Scientist: A proline, the second of two side by side in a loop, stands out at this site on our target, a helix-turn-helix transcriptional regulator from Pseudomonadota.

The target sequence is: MVSKVVVSGQPCPPGNVYTEACPSRAILELIADKWTLLILPALRRGPMRNGDLMRLIGGVSQKMLTQTLRELERNGLVERIDYAEVPPRVEYALTDLGRSLSDAVRKLDSWAEAHITQVQAARARYSQRETAARR

The starting 78-residue minibinder is: PSHDLTWAELDAALELAARRYIRAVRAGAPDVKDLFDDAYDVVYLLGEKNDGFDSPDFDEESIKAFIDRRALEVAAAQ

Colleague: Every structure and binding outcome we discuss is computed, and none is measured. Each trial is compared with the incumbent, the best design so far.

Scientist: Take D41E/D59A. Binder D41 forms a salt bridge with target R49 and hydrogen-bonds to the V90 backbone; binder D59 grazes target M54. Would this variant bind less well than the start?

Colleague: No, it is predicted to bind about as well, so the start stays. E41 instead hydrogen-bonds to target N50 and rests against V90, perhaps compensating for the lost bonds. A59 makes no lasting contact.

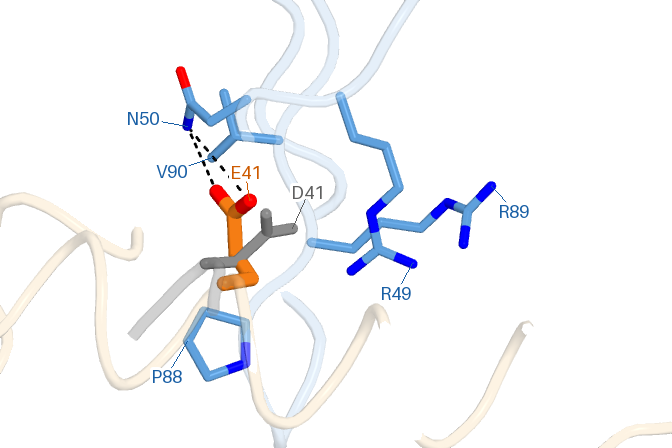
D41E near target R49, N50 and V90, with the old side chain gray, the new orange and target residues blue. The close-ups each come from a single predicted structure, whose polar contacts are dashed; some don't hold up in repeat predictions, and the text doesn't count them.

Scientist: Binder V43 has a backbone hydrogen bond to target Q62. Does V43H enhance binding?

Colleague: No, predicted binding is diminished, with no reliable placement. A backbone contact doesn't explain that, though histidine may fit poorly here.

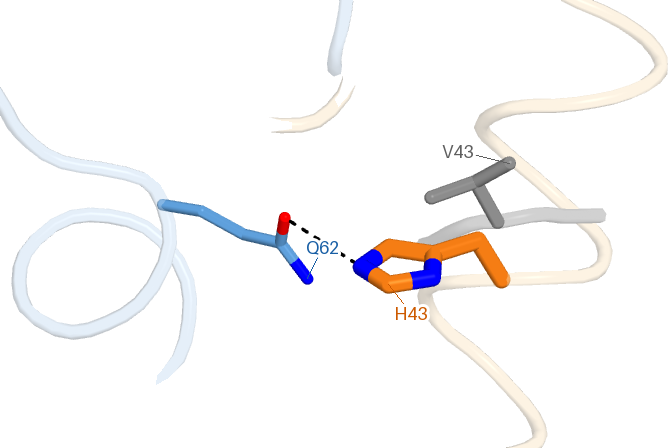
V43H beside target Q62.

Scientist: Binder F36 brushes target R55, and binder Y44 lies against target N50 and T66. Characterise the outcome of F36D/Y44N.

Colleague: Greatly impaired binding is predicted, and the pose is uncertain. Trading two aromatic rings for small polar groups may remove packing or destabilise the binder's second helix, but neither substitution can be blamed alone.

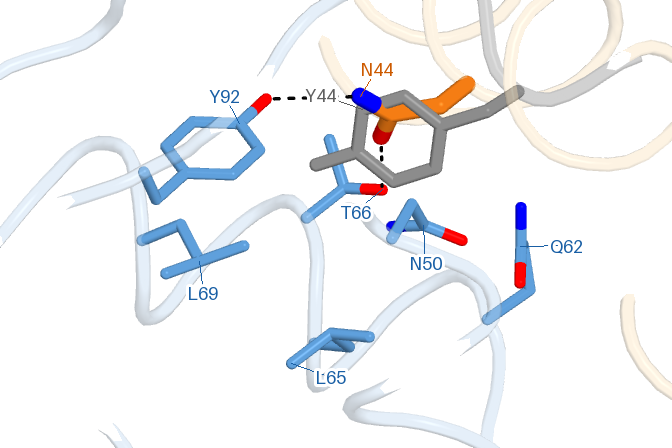
Y44N among target N50, Q62 and T66.

Scientist: In L5F/R20L, binder L5 sits against target P88, while binder R20 skims target V86 and P87. Would dropping this variant mean missing a better binder?

Colleague: No, drop it; predicted binding declines sharply, leaving no dependable contacts to read. Phenylalanine might crowd the proline loop, or losing arginine might unsettle the binder.

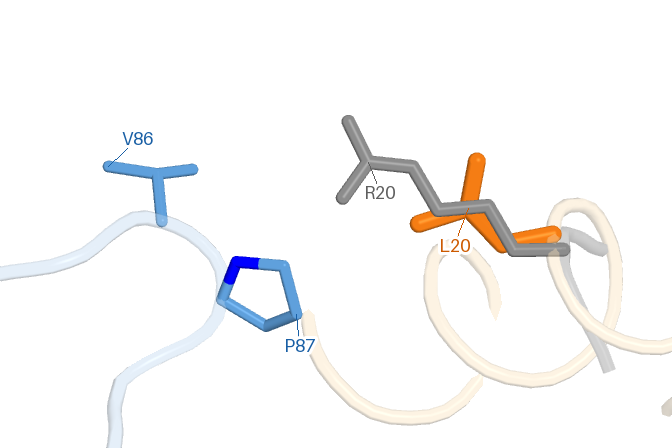
R20L overlaid on the incumbent's pose, near target V86 and P87.

Scientist: Binder L45 also touches target P88. Would L45S bind less well than the incumbent?

Colleague: Yes, far less well in the prediction, with no trustworthy pose. Serine is small and polar, so it probably cannot cover the proline ring as leucine does.

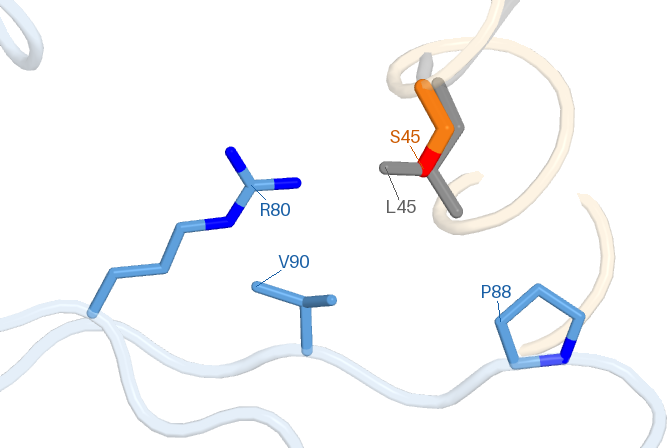
L45S overlaid on the incumbent's pose, near target R80, P88 and V90.

Scientist: Back to binder Y44, against target N50 and T66. Is binding enhanced by Y44V?

Colleague: Yes, predicted binding is greatly enhanced, and this becomes the incumbent. V44 nestles against target N50 and Q62, and binder K33 gains contact with target R55. A compact nonpolar side chain may let the helix seat better.

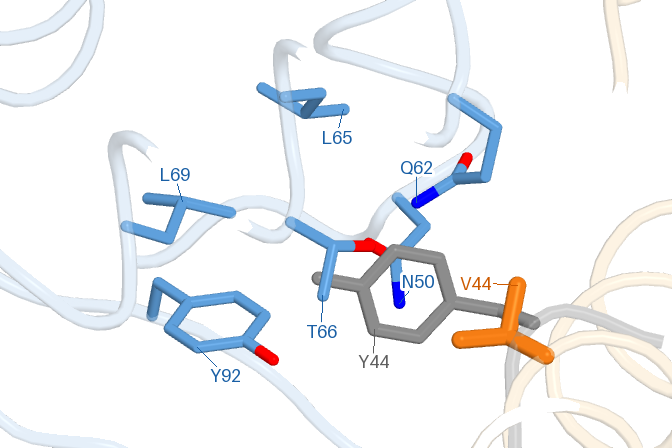
Y44V among target N50, Q62 and T66.

Scientist: Binder K33 pairs with target D52 and touches R55; binder F53 leans on target T66. How would you characterise K33Y/F53I?

Colleague: Impaired binding, as modelled. Neither new residue keeps a steady hold on the target, so the lost salt bridge, the lost aromatic packing or both could be responsible.

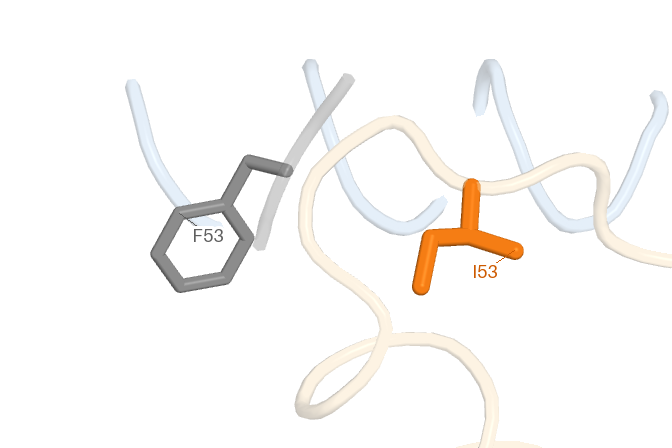
F53I, with the earlier binder overlaid on the new pose and no target residue close enough to draw.

Scientist: Binder Y40 touches target N50 and hydrogen-bonds to Q62; binder F58 bonds to that glutamine backbone to backbone. If I skip Y40L/F58D, do I miss a better binder?

Colleague: No, it is expected to bind about the same, so the incumbent stands. L40 keeps only target N50. D58 retains the backbone bond and adds hydrogen bonds to target S61 and the K63 backbone. Gains and losses may cancel.

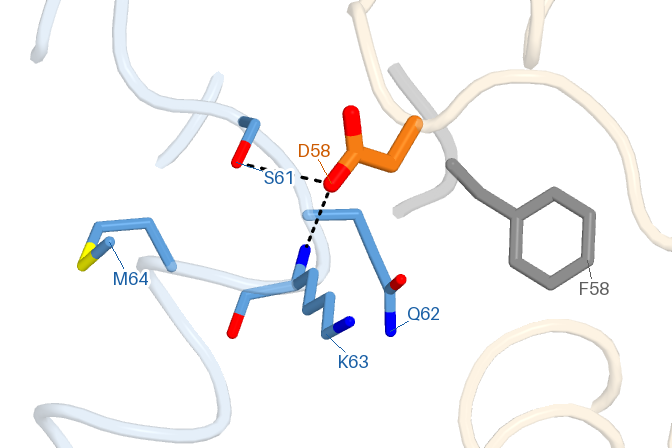
F58D beside target S61, Q62 and K63.

Scientist: Binder D51 has no stable target contact in this incumbent. Would D51E weaken binding?

Colleague: No, predicted binding is similar, and it isn't adopted. E51 finds no steady partner either, which probably explains why lengthening this loop acid matters little.

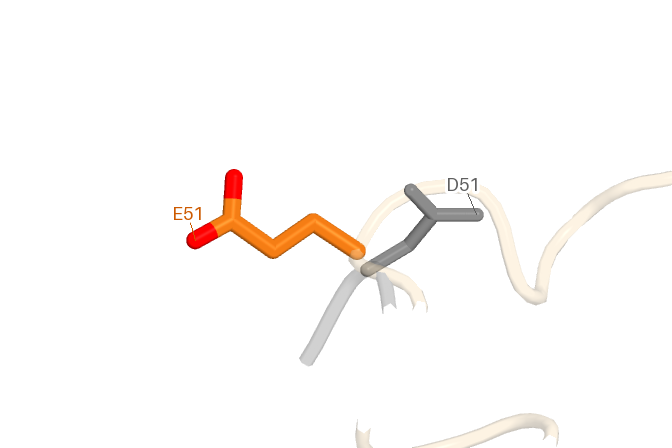
D51E, with no target residue close enough to draw.

Scientist: Binder V44 meets target N50 and Q62, and binder F53 meets target T66. Does V44R/F53Y enhance binding?

Colleague: No, computed binding is greatly diminished, and no pose is convincing. A long, charged arginine plausibly fits badly where valine sits, although the tyrosine may contribute.

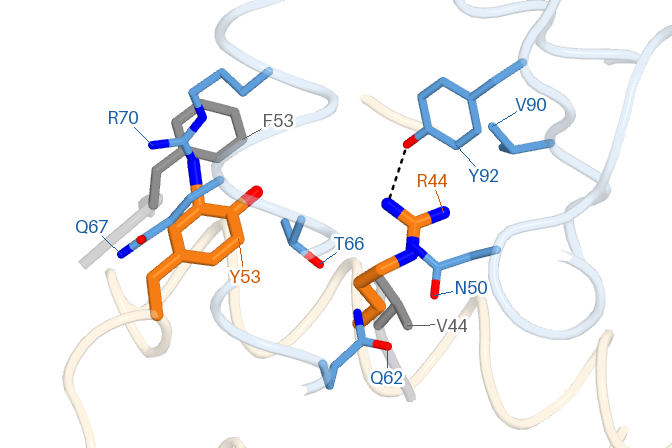
V44R/F53Y near target N50, Q62, T66 and R70.

Scientist: Binder H3 only brushes target R80 and D82, while binder F58 has its backbone bond with target Q62. Characterise H3R/F58P.

Colleague: Improved binding is predicted, and both substitutions join Y44V in the incumbent. R3 forms a salt bridge with target E73 and lies along R80, despite the positive charges of R80 and nearby R70. P58 keeps the backbone bond and may stiffen its loop. Either could supply the gain.

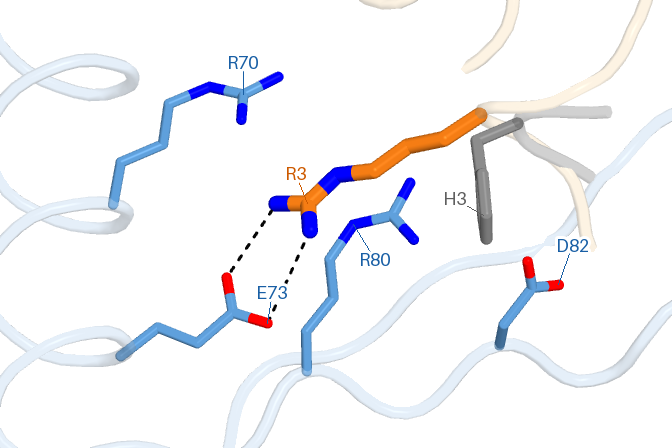
H3R among target R70, E73, R80 and D82.

Scientist: Binder G47 has no steady contact, and binder E60 rests on target M54. Would dropping G47L/E60Y mean missing a better binder?

Colleague: Yes, keep it; it is predicted to bind better and becomes the incumbent. L47 reaches target Q62, while Y60, on the third helix, covers target M54 and R55 and hydrogen-bonds to the latter. Binder D51 and S55 also engage target K63. The broader contact probably helps, though the credit cannot be divided.

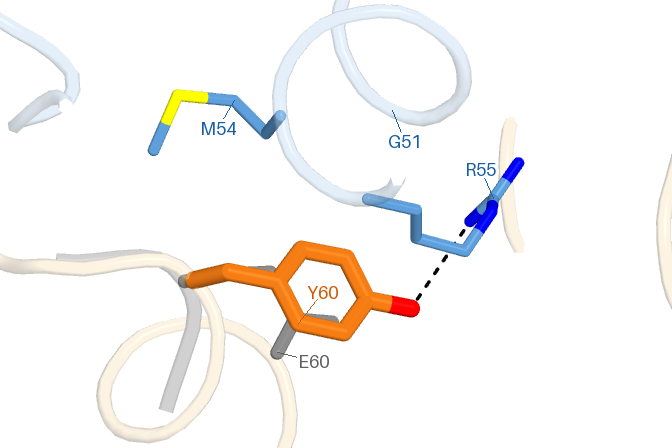
E60Y beside target G51, M54 and R55.

Scientist: Binder F36 scarcely reaches target R55. Would F36E bind less well than the incumbent?

Colleague: No, about as well by prediction, so F36 stays. E36 forms a salt bridge with that arginine, but an exposed ion pair may barely repay the cost of displacing water.

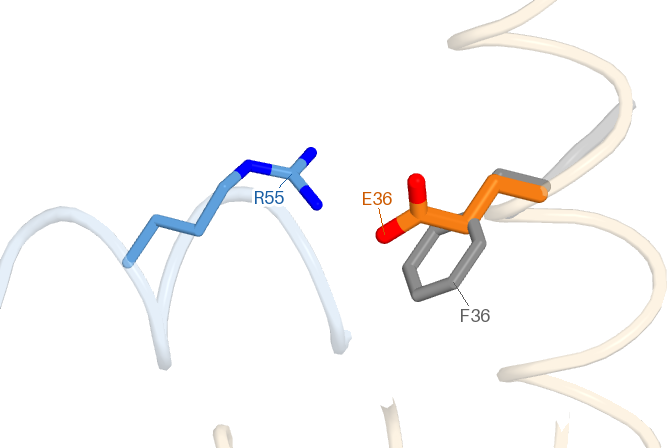
F36E beside target R55.

Scientist: Binder I63 lies against target Q62. Is binding enhanced by I63Q?

Colleague: No, modelled binding is essentially unaltered, and I63 stays. Q63 hydrogen-bonds to target Q62, while binder D41 loses its bond to target N50. It looks like an even exchange.

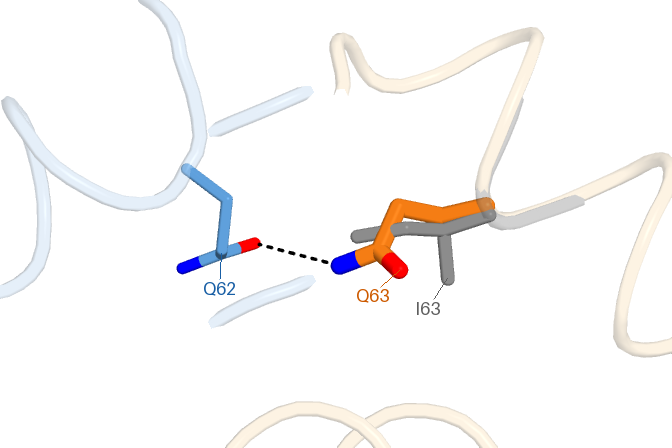
I63Q beside target Q62.

Scientist: Binder A18 has no regular target partner, and binder D51 now pairs with target K63. How would you describe A18L/D51E?

Colleague: Unchanged predicted binding, so neither is carried forward. L18 stays out of contact. E51 switches to target R70, which loses its salt bridge with binder E48, so the charges seem merely to change partners.

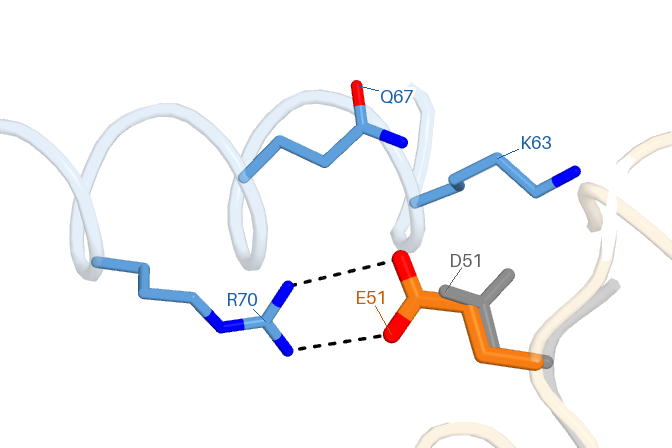
D51E near target K63, Q67 and R70.

Scientist: Binder P1 grazes target D82, and binder V44 sits against target N50 and Q62. I'm tempted to drop P1R/V44L. Would I miss a better binder?

Colleague: No, drop it; predicted binding declines. L44 keeps valine's partners and R1 touches target A84, but binder S2 and R3 lose their hydrogen bond to target R80 and salt bridge to E73, respectively. Leucine may be too bulky, or arginine may disturb the binder's tip.

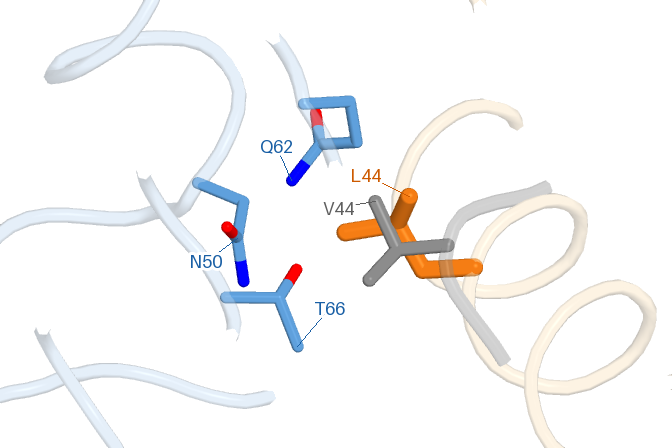
V44L among target N50, Q62 and T66.

Scientist: Which design comes out best overall?

Colleague: The one carrying H3R/Y44V/G47L/F58P/E60Y, which is predicted to bind far better than the start, with a confidently modelled interface.

Its sequence is: PSRDLTWAELDAALELAARRYIRAVRAGAPDVKDLFDDAYDVVVLLLEKNDGFDSPDPDYESIKAFIDRRALEVAAAQ

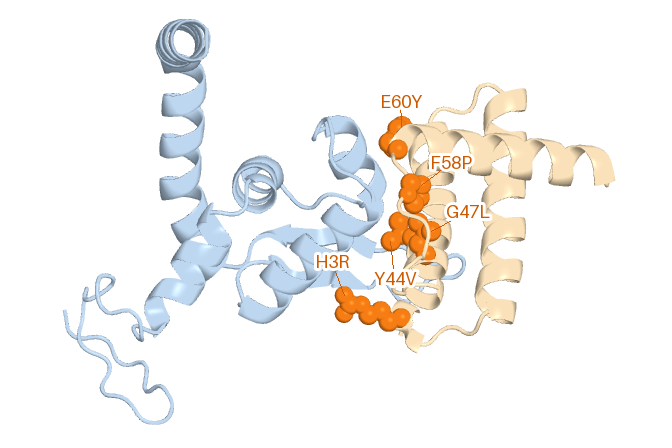
The final complex, with the target pale blue, the binder pale orange and side chains that differ from the start as orange spheres.

Scientist: What does this target want from a binder?

Colleague: The predictions favor a second helix with compact, nonpolar valine at binder position 44, against target N50 and Q62, and leucine at 45, covering target P88. Single substitutions support both. Binder L5, L16 and V42 add nonpolar cover on the proline loop. Binder acids D37, D38 and D41 meet the target arginines R49 and R55, while binder K33 pairs with target D52.

Around that core, they favor binder R3 with P58, and L47 with Y60, each supported only as a pair. They argue against histidine at 43, serine at 45 and, less certainly, long or polar side chains at 44. New polar contacts from binder positions 36 or 63, or a longer acid at 51, bring no clear predicted gain.